The target is an archaeal riboflavin kinase.

Target sequence: MMVRIRGKVFSGKGEGKHYLKKSEYREFFSELLGGSVYPGTLNLRLAQKWGELKNWSSYKPKSYGKIFYKLGKLHQRDLSIPIVLVRPVLTDYEEKIIEVVARQHLKKELNLHDGDVVTIE

Starting nanobody, numbered sequentially along the chain: QVQLVESGGGLVQAGDSLTLSCAASGRTFRRYAMGWFRQHPGKEREFVASIYRRLGTTYYADSVKGRFTISRDDVKNMVYLQMNSLKPEDTAVYYCAAAEPTEDFYDPSNVQYWGQGTQVTVSS

This is the structural model for those sequences.
Amino acid sequence: MMVRIRGKVFSGKGEGKHYLKKSEYREFFSELLGGSVYPGTLNLRLAQKWGELKNWSSYKPKSYGKIFYKLGKLHQRDLSIPIVLVRPVLTDYEEKIIEVVARQHLKKELNLHDGDVVTIE
Amino acid sequence: QVQLVESGGGLVQAGDSLTLSCAASGRTFRRYAMGWFRQHPGKEREFVASIYRRLGTTYYADSVKGRFTISRDDVKNMVYLQMNSLKPEDTAVYYCAAAEPTEDFYDPSNVQYWGQGTQVTVSS
């Protein structure tokens, strides 16, 4: 599956920071990404609704709410960074909003600012 | 408190296969990511492979990808490294390792428990 979608960076409400503080979620994402994860998310407004994307997986930790996620990659310039796409957990966001978990601090690593466009796959 | 004991090392010819085993003791074994490092003569320990418990996800160093397979048996508290198509460059002391699953396993400074090591020698 080689679907590539543009997303615009924006500053969210910090929801990713909340669940990434929980060890059950952090362990799960660390396994998916093969190492420690940055304790925050990159928020993207996608060019299309995430409900139109196929093959979402779910994870239900023992102590916390179920999340829906997808493994992917983030492309910017010549970089391709493994990521996890996460549908917002506690949100009034529209269906085009997604949170991105990565090992890197993506804003810093890629020098991203609000309004910048990245490609996810 | 985890104790790790490797076995299965030895002298083999290039192209041979070998399976390393790691016996883990302690009731906290199941909470760790497990893996293998190796140390070439005069070099620092380098990451070889890791395996996580929850999904069984595995990761490999590029130099061994496609030739080595890591597995774990949480009932027997064993970790295995199946090494196929061995090369002289694989000659090293192999160490079983355990680290918190939220740490960067490929960095040996994050390893919490080490085994004693087992020698693998691959002759040409």

All structures and binding effects here are computed, and only experiments could confirm them.

## Variant 1: T102A

Problem: What does T102A, in the binder's CDR3 loop, do?

Solution: The predicted effect is neutral, so the starting sequence remains the working design. Thr102 rests against the target's helical Arg26 and Glu27, while the smaller alanine reaches only Glu27. Elsewhere, a hydrogen bond from binder Arg54 to target Tyr59 appears, but binder Glu100 nears the like-charged Glu27.

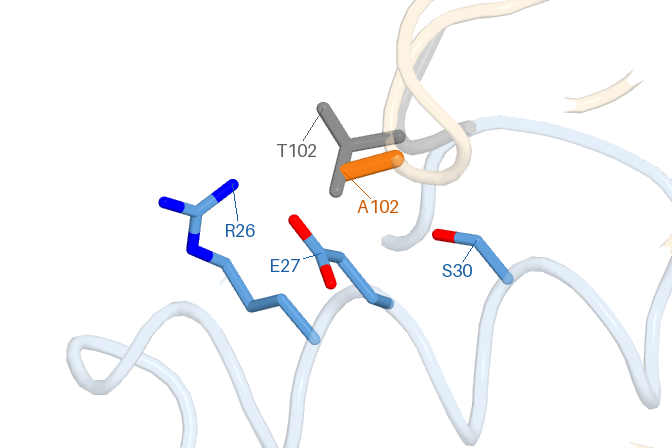
T102A beside target Arg26 and Glu27, with the old side chain gray, the new one orange and target residues blue. Only one of the repeated predictions is pictured each time, with dashes for its possible hydrogen bonds; the text counts only contacts that most of the models share.

## Variant 2: T102Y

Problem: How does T102Y fare at the same position?

Solution: It scores below the working design and is dropped. Tyrosine keeps the contact with target Arg26 but loses Glu27, which forms a salt bridge with binder Arg53. A bulky ring may fit less well here than threonine or alanine.

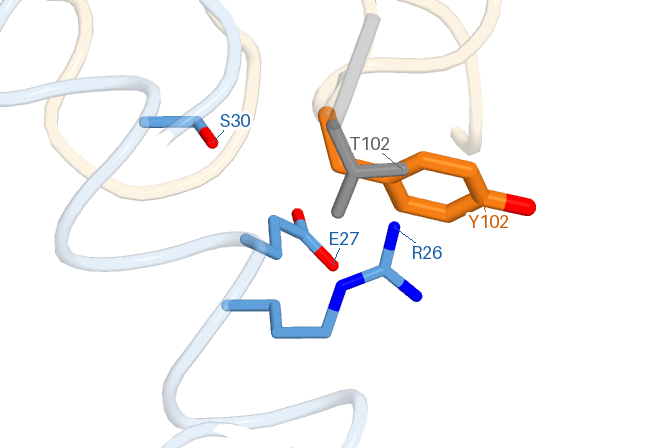
T102Y with target Arg26, Glu27 and Ser30.

## Variant 3: R54Y+L55K

Problem: What follows from R54Y+L55K in CDR2?

Solution: The pair is predicted to destabilize the complex greatly and is discarded. Binder Arg54 lay against target Tyr59, Leu55 against Phe28 and Glu31, and both made backbone hydrogen bonds to Glu31. The variant has no reliable placement. Lysine may suit the greasy Phe28 poorly, but either mutation could be responsible.

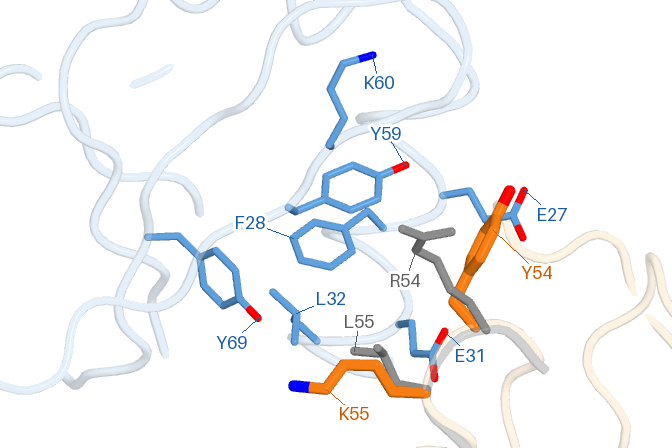
R54Y+L55K laid onto the earlier pose, near target Phe28, Glu31 and Tyr59.

## Variant 4: L55R+Y106I

Problem: What happens with L55R+Y106I, spanning CDR2 and CDR3?

Solution: Binding becomes far less likely, by the model, and neither is kept. Arginine brings charge to the position facing target Phe28, while isoleucine cannot make binder Tyr106's hydrogen bond to target Arg103. No dependable pose emerges, and the two effects cannot be separated.

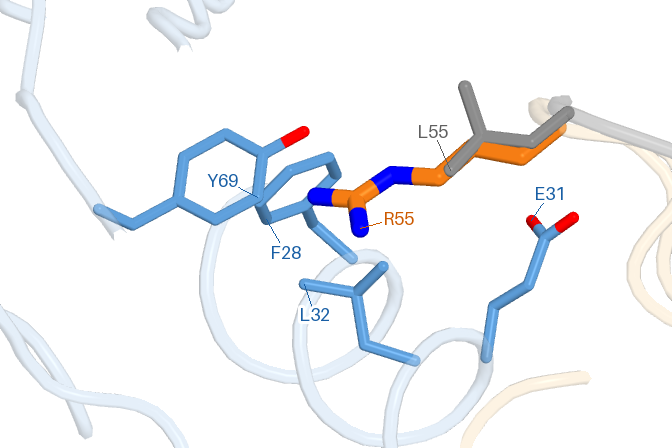
L55R laid onto the earlier pose, near target Phe28, Glu31 and Leu32.

## Variant 5: Y52K

Problem: How does the CDR2 mutation Y52K perform?

Solution: Its predicted effect is strongly negative, so binder Tyr52 stays. The ring lies against target Glu31, and with lysine the model cannot settle on a pose. A broad, flat surface seems to matter more here than an opposite charge.

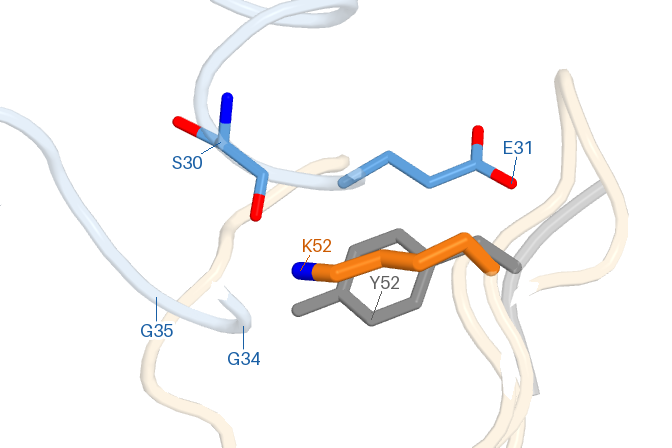
Y52K laid onto the earlier pose, near target Ser30 and Glu31.

## Variant 6: Y52Q+R54E

Problem: What does Y52Q+R54E do in CDR2?

Solution: The variant scores far below the working design and is set aside. It yields no trustworthy pose. Glutamine removes the ring that met target Glu31, and glutamate adds negative charge near an already acidic helix. Either could be costly.

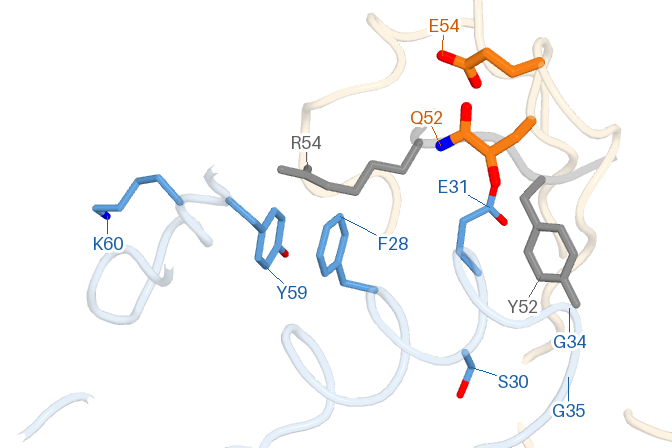
Y52Q+R54E with target Phe28, Glu31 and Tyr59.

## Variant 7: R30S+R54K

Problem: How does R30S+R54K, in CDR1 and CDR2, compare?

Solution: The predicted effect is positive, and this becomes the working design. Binder Lys54 retains arginine's contacts with target Tyr59 and Glu31 while also lying against Glu27 and Phe28. Binder position 30 makes no lasting contact before or after. Closer packing at 54 is a plausible cause, though neither mutation is tested alone.

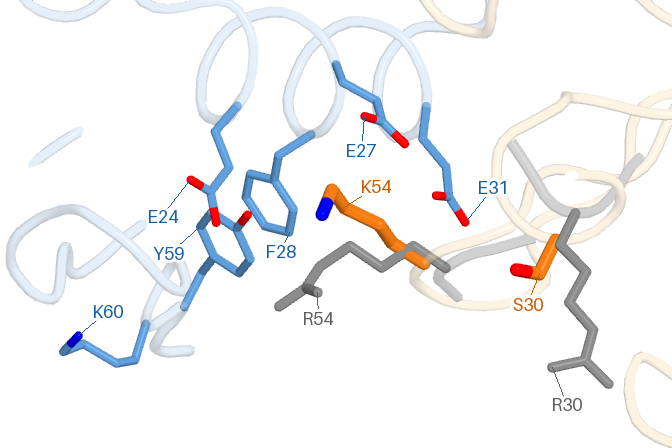
R30S+R54K with target Glu27, Phe28, Glu31 and Tyr59.

## Variant 8: Y52K

Problem: What does Y52K do in this new background?

Solution: It is predicted to destabilize the complex severely, and is dropped. Replacing the binder's ring beside target Glu31 again leaves no credible pose, reinforcing the case for tyrosine.

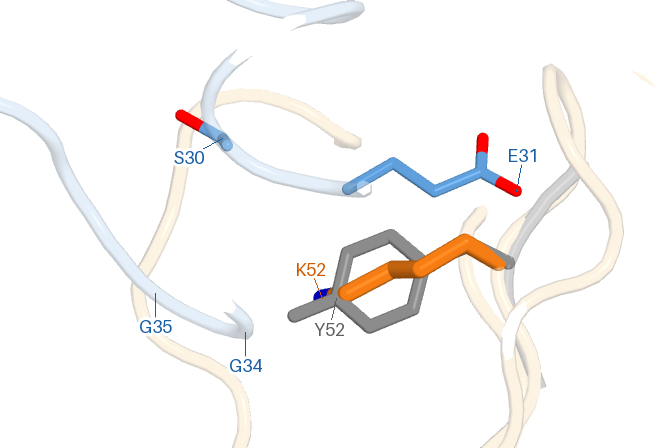
Y52K laid onto the earlier pose, beside target Glu31 and Gly34.

## Variant 9: K54I

Problem: What is the effect of K54I in CDR2?

Solution: The variant is more likely to bind, by the model, and becomes the working design. Binder Ile54 touches the same target residues as lysine, Glu27, Phe28 and Tyr59, and keeps the backbone hydrogen bond to Glu31. The contacts alone do not explain the gain, but a compact hydrophobic side chain may suit the two aromatic rings better.

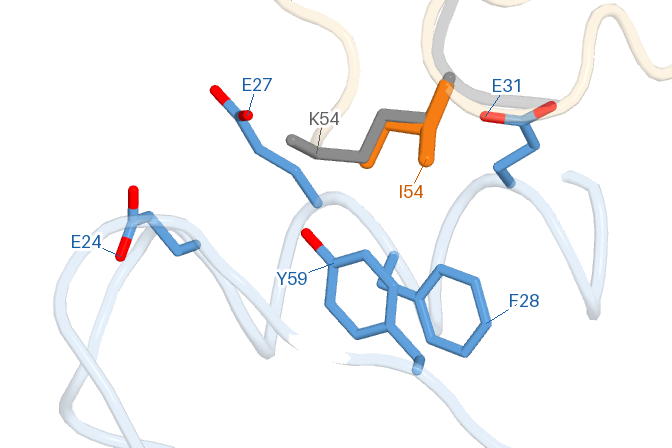
K54I with target Glu27, Phe28 and Tyr59.

## Variant 10: I54R+G56K

Problem: How does I54R+G56K fare in CDR2?

Solution: It scores below the working design and is not kept. Binder Arg54 trades isoleucine's packing for a salt bridge to target Glu27, and binder Leu55 loses touch with Phe28. Lys56 merely keeps glycine's backbone hydrogen bond to Glu31. Lost hydrophobic contact may outweigh the gains, which include packing by binder Arg53 and Asp104.

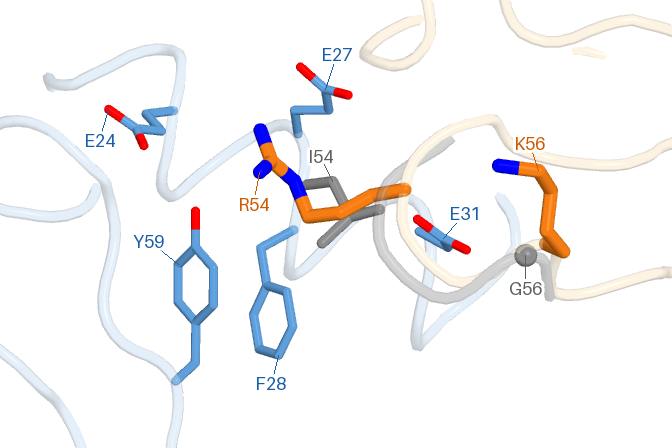
I54R+G56K with target Glu27, Phe28 and Glu31.

## Variant 11: Y59F+E103R

Problem: What comes of the binder mutations Y59F+E103R, in CDR2 and CDR3?

Solution: The predicted effect is negative, so both are dropped. Binder Tyr59 hydrogen-bonds to the backbone of target Glu31, Leu32 and Gly34. Phenylalanine, lacking the hydroxyl, only rests against Leu33 and Gly34. Binder position 103 grazes target Gly35 and Ser36 either way, making the hydroxyl the likelier, though unproven, cause.

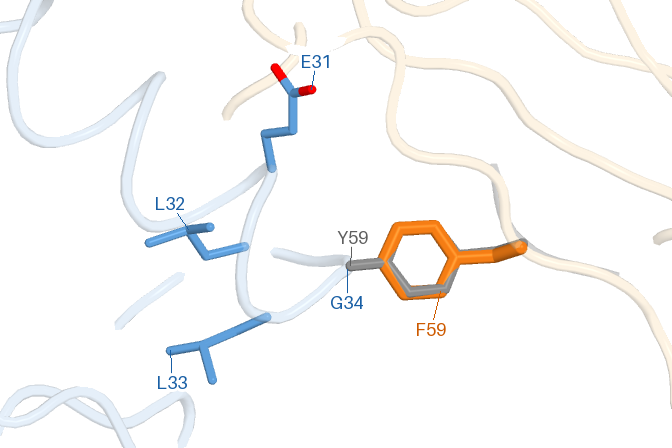
Y59F with target Glu31, Leu32, Leu33 and Gly34.

## Variant 12: I54F+P101S

Problem: How does I54F+P101S, in CDR2 and CDR3, compare?

Solution: This variant is much less likely to bind, by the model, and is discarded. Binder Ile54 and Pro101 both touched target Glu27, and now no pose is dependable. Added bulk at 54 or the loss of proline's rigidity could be responsible.

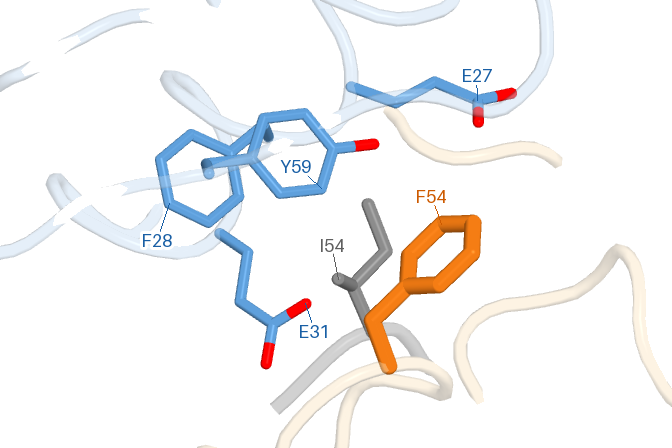
I54F laid onto the earlier pose, near target Glu27, Phe28 and Tyr59.

## Variant 13: Y59N

Problem: What does Y59N do in the binder's CDR2?

Solution: The predicted effect is strongly negative, and tyrosine stays. Asparagine only brushes target Gly34 and makes none of the hydrogen bonds to the target backbone. Although polar, it is probably too short to reach.

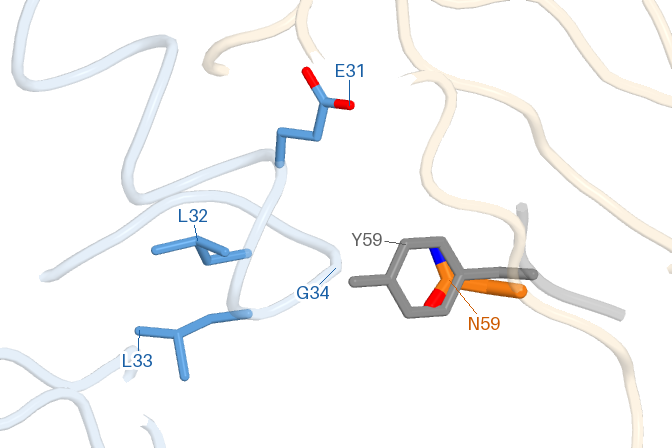
Y59N with target Glu31, Leu32 and Gly34.

## Variant 14: I54R+Q112A

Problem: What follows from I54R+Q112A, in CDR2 and CDR3?

Solution: The pair scores far below the working design and is dropped. Binder Arg54 forms a salt bridge with target Glu27 and a hydrogen bond with target Tyr59, but loses the Phe28 contact and the backbone bond to Glu31. Binder position 112 has no stable contact in either form, so suspicion falls on arginine, though an indirect effect remains possible.

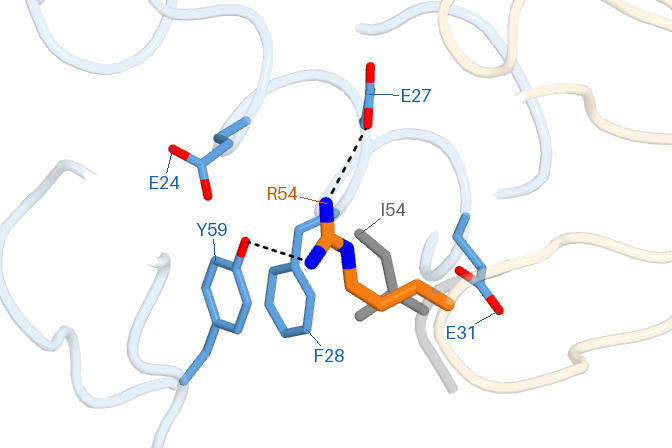
I54R with target Glu27, Phe28, Glu31 and Tyr59.

## Variant 15: P101Y

Problem: How does P101Y perform in CDR3?

Solution: It is predicted to destabilize the complex greatly, so proline stays. Binder Pro101 sits against target Glu27, while the tyrosine variant has no reliable placement. The larger residue may crowd the helix or change the loop's shape.

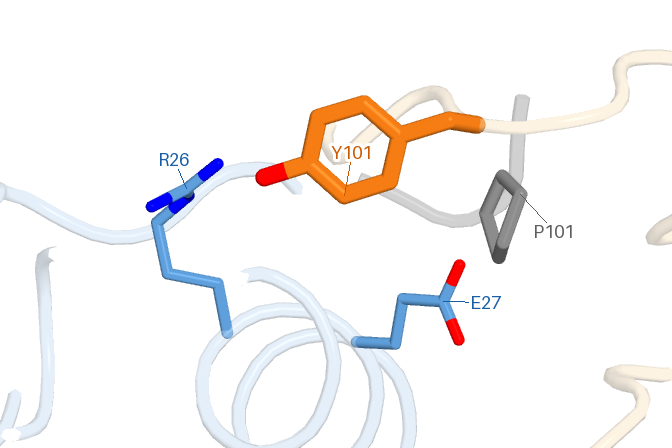
P101Y laid onto the earlier pose, near target Arg26 and Glu27.

## Variant 16: I54F

Problem: What does I54F do alone?

Solution: It scores far below the working design and is not kept. Phenylalanine retains all of isoleucine's contacts, although binder Glu100 moves near the like-charged target Glu27. That approach also occurred in the neutral variant 1, so the contacts hardly explain the drop. The ring may simply fit poorly.

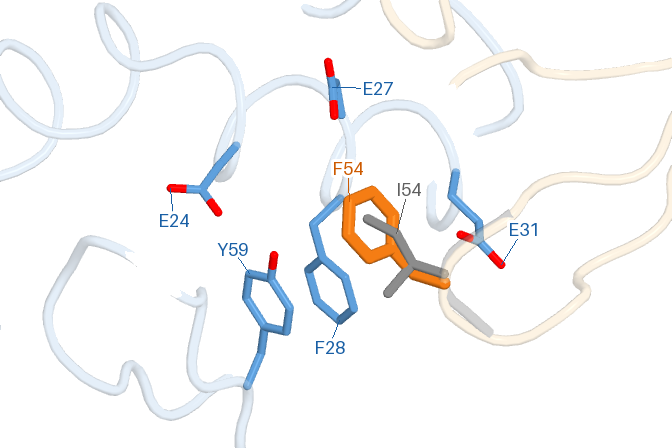
I54F with target Glu27, Phe28, Glu31 and Tyr59.

## What the target wants

The best design is variant 9, which carries R30S+R54I relative to the start. It is predicted to bind far better than the starting nanobody, with moderate confidence in the modelled interface.

Final sequence: QVQLVESGGGLVQAGDSLTLSCAASGRTFSRYAMGWFRQHPGKEREFVASIYRILGTTYYADSVKGRFTISRDDVKNMVYLQMNSLKPEDTAVYYCAAAEPTEDFYDPSNVQYWGQGTQVTVSS

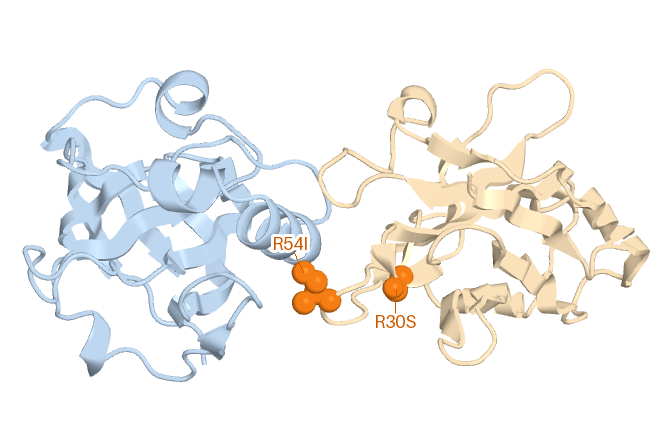
The final complex, with the target pale blue, the binder pale orange and side chains that differ from the start as orange spheres.

The predictions favor a CDR2 wrapped around the target's helical Glu31, with backbone hydrogen bonds from binder positions 54 to 57, a side-chain bond from Thr57 and the ring of Tyr52 alongside. Binder position 54 does best with compact, hydrophobic isoleucine against target Phe28 and Tyr59, with Leu55 also covering Phe28. The binder's own Tyr59 appears to need both its length and its hydroxyl to reach the target backbone.

In CDR3, the model favors proline at 101 and a small residue at 102, beside target Glu27. Binder Arg53 and Asp104 form salt bridges with target Glu27 and Arg103, respectively, though neither is mutated here.

The predictions argue against lysine at binder position 52, asparagine at 59, and large rings at 54, 101 or 102. Evidence from paired mutations also discourages arginine at 54 and positive charge at 55: this acidic helix seems to reward a close fit more than extra opposite charge.